The site on this target poses a mixed chemical problem. One strand offers backbone that a binder strand can pair with. Beside it run a helix bearing arginine, histidine and glutamate, and a loop with greasy and aromatic side chains next to another glutamate. A binder therefore has to satisfy backbone hydrogen bonds, cover nonpolar surface and place its charges with care, all within a small footprint. The target is a Suppressor of fused-like domain-containing protein from Myxococcota, and the binder is a 70-residue minibinder. Structures and binding effects alike were computed, the latter from a structure prediction model's scoring of the interface; nothing was measured.

Target sequence: MRLPPIRIRTRLGKGALAALYGEQEPFCYTSSGTRAEPLTTVSVFEATPQETVAHWHYVAFGLRDRFGLELTFRLARREGAVPDWPVTLLQRFARHVVESGVPFEEGHYLCLPEPVDPDGTLRCAALVRDPELRESEVPLYYQVVALHERELSRMSEDGWTALIARLGAATPLFVTRPGRAALPA

Starting binder sequence: QNFVRIFYIIKKRKQGEILAEYIKRLIEESDDEEHIEQLEEQLEKLEKALEEDDDSFPVSITLKVKEKSQ

Predicted complex (target, then binder):
């Protein structure tokens, strides 16, 4: 179910999120926090960092009390309204955390039977510590990064650290770009 | 078949114990014999790793996509 964004004050983490966005009023998606949609709020900030493209920074809330973590996602900005599909992706991760009882960590991933993005190319996603929210320990902010399945295949050859280094060099802050080609061999 | 593949790296004993309990629930709920065999294989590996107190160990599971949330 897709709800239109509304402007509300977001729940701020320990200084880091407030330090990053200050007085910016995010677009927000809200839910009642059911097992089907455990994330109660997804706040979307406009990020314009020096080192990479302008993007939407989705910061989700709803896992902290039970798991000590919250999920984020960064999507390269295109013309038009804030896209909804990253909220669906974040809710899928959150559902799995709630159902399994196992918090996700860096290097954990999932691969879906169909792509998550509207361009139809990215069907896997993995977690990194959100590079701009690493100072937060409660909650830990983990960023979901959408990936091509064959990029994860190279993880078994080169290791997680090597994959993340290459991805971070190609896409600073791990901004997801729908329709991108897989990283070269 | 529609499966979600999930990969964990378990570094803490308590997380491994929770995951083992989750895999047991998945086995009880599954009606797919091939799926059950895969889950039982991963559960055995996980329980062995916990018994040996390994520092970290990978676990890979699949979930069958269903009409309602899992």
């Amino acid at each position: 179910m897709r709800l239109p964004p509304i402007r509300i004050r977001t729940r701020l983490g320990k200084g880091a999120l407030a330090a990053l966005y200050g007085e910016q009023e995010p677009f927000c998606y809200t839910s009642s926090g059911t097992r089907a949609e455990p994330l109660t709020t997804v706040s979307v900030f406009e990020a314009t960092p020096q080192e990479t493209v302008a993007h939407w920074h989705y910061v989700a809330f709803g896992l902290r009390d039970r798991f000590g973590l919250e999920l984020t996602f960064r999507l390269a900005r295109r013309e038009g309204a804030v896209p909804d599909w990253p909220v669906t992706l974040l809710q899928r991760f959150a559902r799995h955390v709630v159902e399994s009882g196992v918090p996700f960590e860096e290097g954990h991933y999932l691969c879906l039977p169909e792509p998550v993005d509207p361009d139809g190319t990215l069907r896997c996603a993995a977690l990194v510590r959100d590079p701009e929210l690493r100072e937060s320990e409660v909650p830990l902010y983990y960023q979901v990064v959408a990936l091509h399945e064959r990029e994860l295949s190279r993880m078994s050859e080169d290791g997680w650290t090597a994959l993340i280094a290459r991805l971070g060099a190609a896409t600073p802050l791990f901004v997801t770009r729908p329709g991108r080609a897989a990283l070269p061999a | 078949q529609n499966f979600v593949r999930i990969f964990y790296i378990i570094k803490k004993r308590k997380q491994g114990e929770i995951l083992a309990e989750y895999i047991k629930r998945l086995i009880e709920e599954s009606d797919d014999e091939e799926h059950i065999e895969q889950l039982e294989e991963q559960l055995e590996k996980l329980e062995k790793a916990l018994e040996e107190d390994d520092d970290s160990f990978p676990v890979s599971i699949t979930l069958k996509v269903k009409e309602k949330s899992q």

In the starting model, the binder's first strand (Val4 to Ile9) pairs with target residues His108 to Cys111. Its first helix lies over the target's Glu99 to Val102, and its C-terminal end comes near Pro113. Each variant below was built on the current lead, at first the starting design, and its swaps were kept only if it outranked that lead.

The first variant carried I9L, at the end of the pairing strand. Binder Ile9 made a backbone hydrogen bond to target His108 and packed against it. Benchmarked against the current lead, the I9L variant was predicted to rank about equally for binding, so the lead stood. Leu9 kept the backbone hydrogen bond but lost the packing. The two side chains are alike in size and greasiness, which probably explains the small effect.

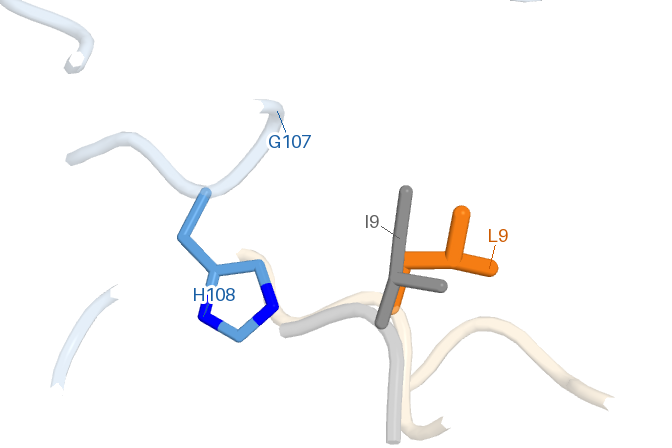
Close-up of I9L with target residues Gly107 and His108, the old side chain in gray, the new one in orange and the target in blue. Dashes in these pictures mark polar contacts in a single prediction; the text counts only contacts that most of the models share.

Next came L19H, on the first helix, where binder Leu19 packed against target Val102. The L19H variant's predicted affinity for the target decreased sharply, and the swap was dropped. The model gave His19 no placement reliable enough to read contacts from. A likely reason is that a polar ring is a poor partner for valine.

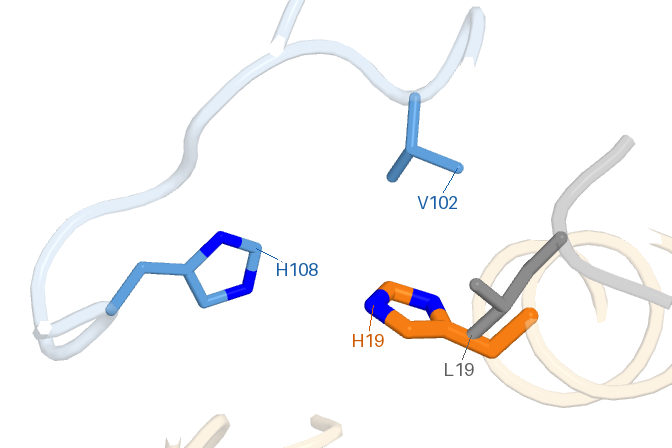
Close-up of L19H with target residues Val102 and His108.

A triple variant combined F7L, I18L and Y22R. Phe7, mid-strand, shared backbone hydrogen bonds with target Tyr109 and packed on it; Ile18 packed on Gly101 and Val102; Tyr22 covered His96, Glu99 and Ser100. Taken alone, this variant may well bind the target far less tightly than the current lead, by prediction, and it was set aside. None of the three new residues was placed with confidence, so the contacts can't say which swap did the harm.

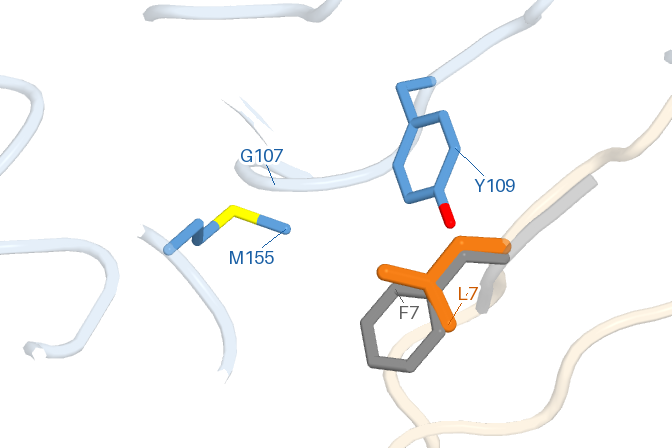
Close-up of F7L with target residues Gly107, Tyr109 and Met155.

The F7R variant returned to the middle of the strand, where Phe7 still paired with Tyr109 through its backbone and packed on the ring. Grafting F7R onto the current lead was predicted to improve its grip on the target by a wide margin, and Arg7 was carried forward. It kept both the backbone pairing and the packing on Tyr109, while binder Val4 gained contacts with His96 and Leu110. Arginine often packs well on aromatic rings, which may be part of the reason, though the contacts don't fully explain so large a gain.

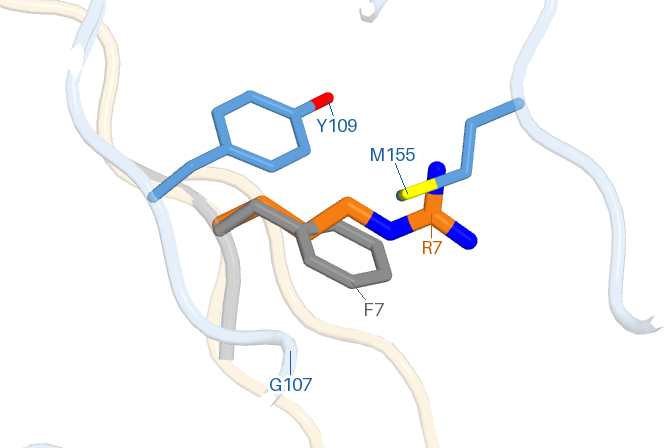
Close-up of F7R with target residues Gly107, Tyr109 and Met155.

E17K changed a helix residue that had no steady contact with the target. Benchmarked against the new lead, the E17K variant was predicted to rank about equally, and it was not kept. Lys17 touched nothing either, though nearby binder Lys11 now formed a salt bridge with target Glu105. A side chain facing away from the target would be expected to matter little.

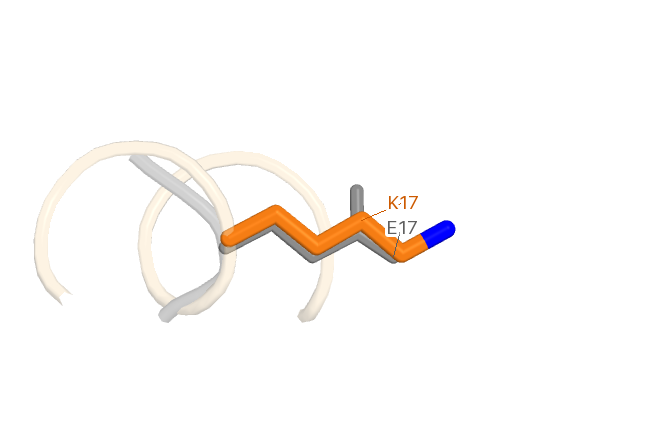
Close-up of E17K, where no target residue is close enough to be drawn.

E67T fell in the C-terminal loop. Binder Glu67 made a salt bridge with target Arg92, and it hydrogen-bonded to and packed on His96. The E67T variant's predicted affinity for the target decreased greatly, so Glu67 stayed. Thr67 made only slight contact with Arg92 and Pro113. Threonine is shorter and uncharged, so it cannot replace the salt bridge, which is the likeliest reason for the loss.

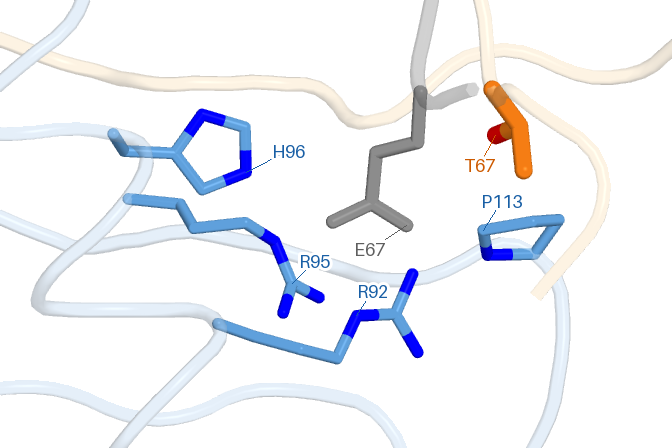
Close-up of E67T with target residues Arg92, Arg95, His96 and Pro113.

Q15K was a swap on the first helix, where Gln15 packed on target Pro103. Taken alone, the Q15K variant may well bind the target about as tightly as the current lead, by prediction; Gln15 was retained. Lys15 kept the proline contact and added a salt bridge with Glu105. That extra charge pair seems to have been worth little, perhaps because it is exposed to water.

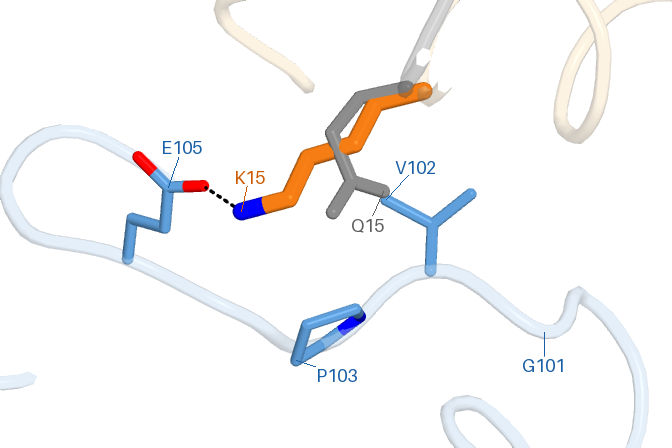
Close-up of Q15K with target residues Gly101, Val102, Pro103 and Glu105.

K12D reversed a charge in the loop before the helix, at a residue without steady target contact. Grafting K12D onto the current lead was predicted to leave its grip on the target essentially unchanged, and the lead stood. Asp12 made no steady contact, while neighboring Lys11 again reached Glu105. Distance from the target probably accounts for the tolerance.

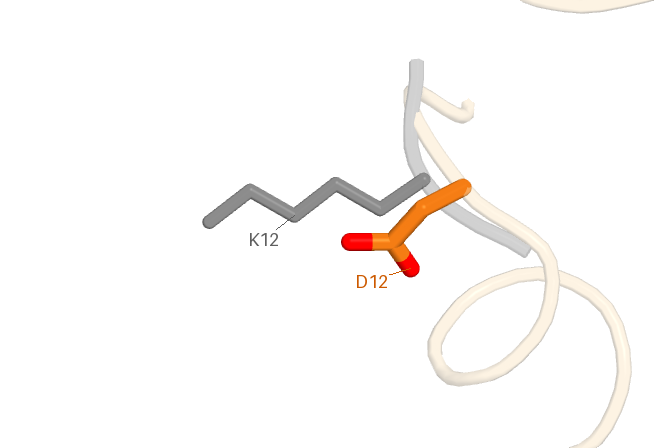
Close-up of K12D, where no target residue is close enough to be drawn.

Another triple variant joined I9T, Q15F and V65F. Ile9 packed on Gly107 and His108 and bonded to His108 through its backbone; Gln15 packed on Pro103; Val65, on the second strand, packed on His96. Benchmarked against the current lead, this variant was predicted to rank far lower, and all three swaps were dropped. Thr9 kept only the backbone bond, Phe15 and Phe65 held their predecessors' contacts, and Val4 lost His96. The smaller, more polar Thr9 may have contributed, but the swaps were not separated.

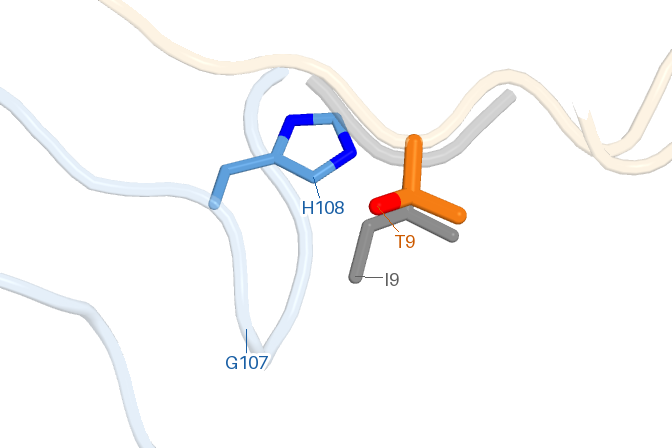
Close-up of I9T with target residues Gly107 and His108.

I6F enlarged a strand residue that packed on target His96, Phe104 and Leu110. The I6F variant's predicted affinity for the target decreased greatly, so Ile6 remained. Phe6 touched the same three residues, but Val4 and Val65 lost their packing on His96, and Glu67 lost its hydrogen bond there. The bulkier ring probably crowds out its neighbors.

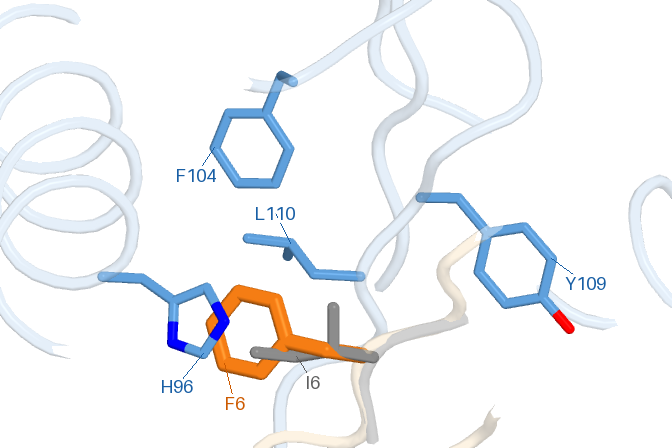
Close-up of I6F with target residues His96, Phe104, Tyr109 and Leu110.

The next variant combined Y8L, K11R and S60N. Tyr8, on the strand, packed on Val102, Phe104 and His108; Lys11 made only marginal contact with Glu105; Ser60, on the second strand, had no steady contact. Taken alone, this variant may well bind the target more tightly than the current lead, by prediction, and all three swaps were carried forward. Leu8 kept Phe104 and His108, Arg11 formed a salt bridge with Glu105, and Asn60 still touched nothing. A greasy side chain at 8 and a firmer charge pair at 11 are both plausible causes, but the credit can't be divided.

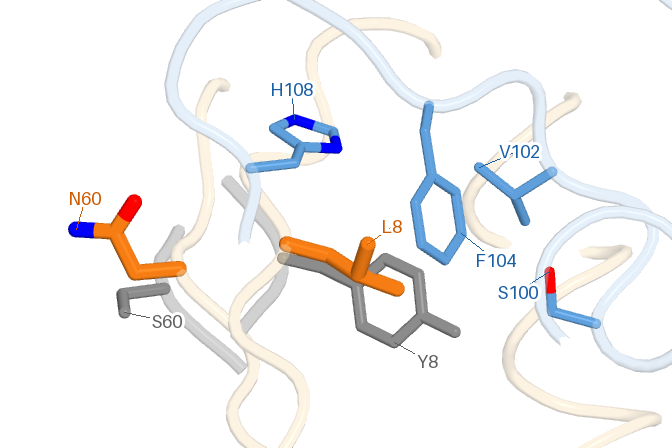
Close-up of Y8L and S60N with target residues Ser100, Val102, Phe104 and His108.

N2R, I6V and Y22S were then tried together. Asn2 grazed Pro113, Ile6 packed on His96, Phe104 and Leu110, and Tyr22 covered Glu99 and Ser100. Grafting the trio onto the current lead was predicted to loosen its grip on the target severely, and none was kept. Arg2 gained a salt bridge with Glu114 but sat near Arg92, a like charge. Val6 held its contacts, whereas Ser22 lost its packing on Glu99, and Glu67 lost its packing on Arg92 and His96. Less coverage by the small Ser22 is one possible cause among several.

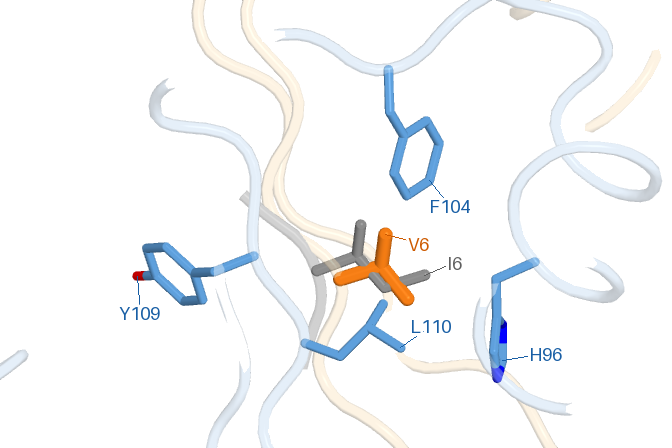
Close-up of I6V with target residues His96, Phe104, Tyr109 and Leu110.

V4I, E67D and K68M formed another trio. Val4 packed on His96, Leu110 and Leu112; Glu67 held Arg92 and His96; Lys68 had no steady contact. Benchmarked against the current lead, this variant was predicted to rank lower, and the lead stood. Ile4 lost His96, and Asp67 kept the salt bridge with Arg92 but nothing with His96. Met68 only brushed Arg95. Aspartate's shorter side chain may explain the lost histidine contacts, though the drop can't be pinned on it.

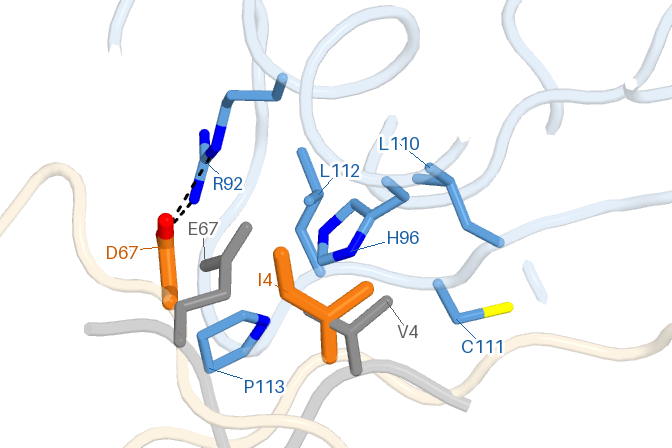
Close-up of V4I and E67D with target residues Arg92, His96, Leu110, Cys111, Leu112 and Pro113.

L8E put a charge where Leu8 packed on Phe104 and His108. The L8E variant's predicted affinity for the target decreased greatly, and Leu8 was retained. Glu8 still packed on His108 but lost Phe104, as did neighboring Ile6. A charged group is a poor match for a phenylalanine ring, the likely reason here.

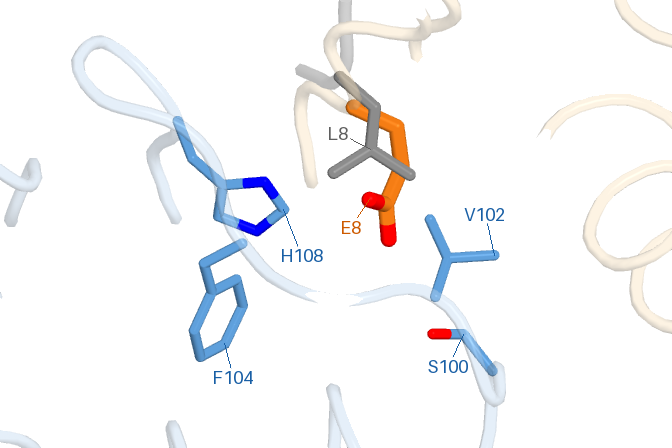
Close-up of L8E with target residues Ser100, Val102, Phe104 and His108.

Q1N, N2Y and Y22R came together. Gln1 and Asn2 grazed Pro113, and Tyr22 packed on Glu99 and Ser100. Taken alone, this variant may well bind the target far less tightly than the current lead, by prediction, and it was discarded. Asn1 lost its slight contact and Tyr2 kept one. Arg22 gained a salt bridge with Glu99, but Leu19 lost Val102 and Arg25 lost its hydrogen bond to Glu99's backbone. The new charge pair evidently did not make up for whatever was lost.

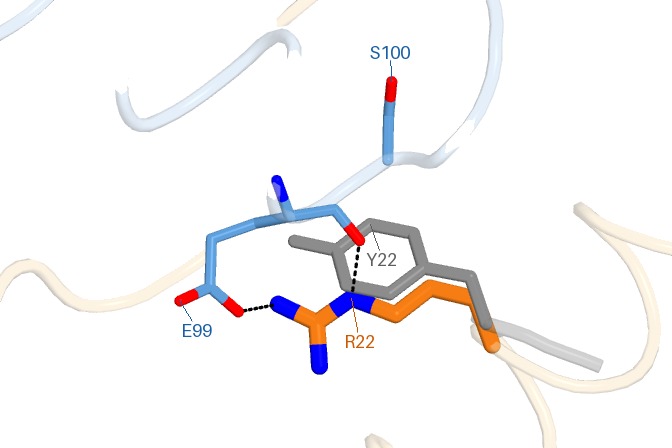
Close-up of Y22R with target residues Glu99 and Ser100.

R5D reversed a charge on the pairing strand. Arg5 shared backbone hydrogen bonds with Cys111, packed on it and made a salt bridge with Glu149. Grafting R5D onto the current lead was predicted to leave its grip on the target about the same, and Arg5 stayed. Asp5 kept the backbone pairing but lost the other contacts. The strand pairing, which does not depend on side-chain charge, may be what matters most here.

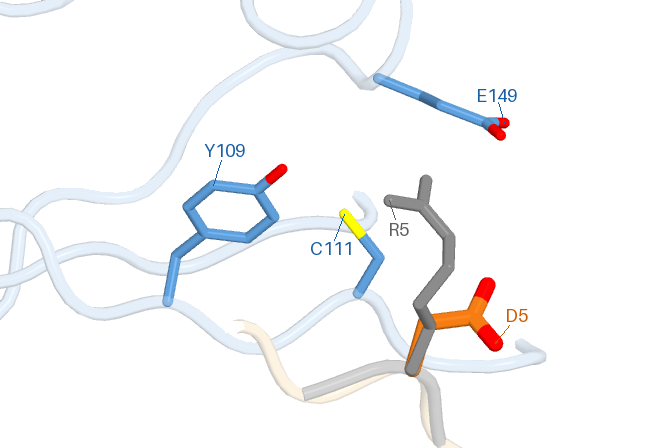
Close-up of R5D with target residues Tyr109, Cys111 and Glu149.

F3A, Y22L and V65I were combined next. Phe3 lightly touched Cys111 and Pro113, Tyr22 packed on Glu99 and Ser100, and Val65 packed on His96. Benchmarked against the current lead, this variant was predicted to rank far lower, and none of its swaps was kept. Ala3 and Ile65 held their contacts, Leu22 lost Glu99, and Ile6 and Leu19 lost Phe104 and Val102. Leucine cannot match tyrosine's polar group beside Glu99, but the cause remains unresolved among the three.

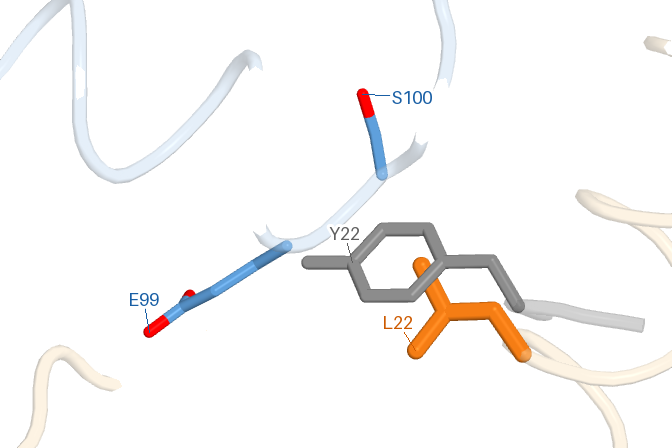
Close-up of Y22L with target residues Glu99 and Ser100.

The overall best was therefore the lead carrying F7R, Y8L, K11R and S60N, predicted to bind far better than the starting design.

Final binder sequence: QNFVRIRLIIRKRKQGEILAEYIKRLIEESDDEEHIEQLEEQLEKLEKALEEDDDSFPVNITLKVKEKSQ

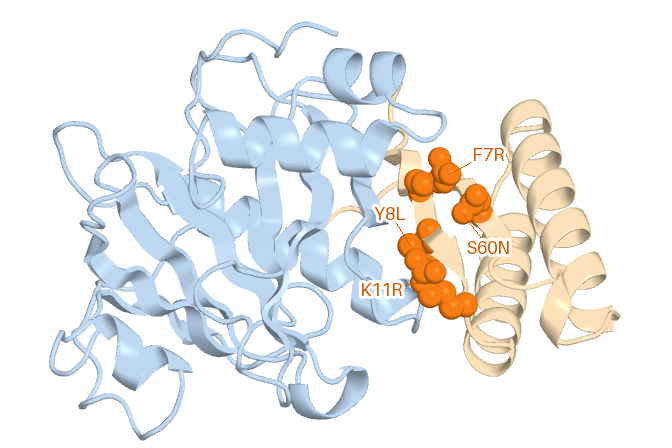
The whole final complex, with the target in pale blue, the binder in pale orange and the side chains that differ from the start as orange spheres.

For this target, the predictions favor a binder strand that pairs through its backbone with His108, Tyr109 and Cys111. Along it, position 7 favors arginine over phenylalanine against Tyr109. Position 6 wants a medium-sized greasy side chain, since phenylalanine was costly, and position 8 wants a nonpolar one rather than glutamate beside Phe104. Positions 5 and 9 look more forgiving: aspartate and leucine, respectively, cost little.

On the helix, leucine at 19 suits Val102 and histidine does not. Tyrosine at 22 looks worth keeping, since every variant that replaced it fell far behind, though always with other swaps present. In the C-terminal loop, glutamate at 67 should stay to engage Arg92 and His96; threonine was costly, and aspartate lost ground only in company.

Charge pairs with Glu105 look optional: they appeared in variants that ranked better, level and worse. What to avoid is bulk at position 6, charge against Phe104, and trading established packing for a new salt bridge at the rim.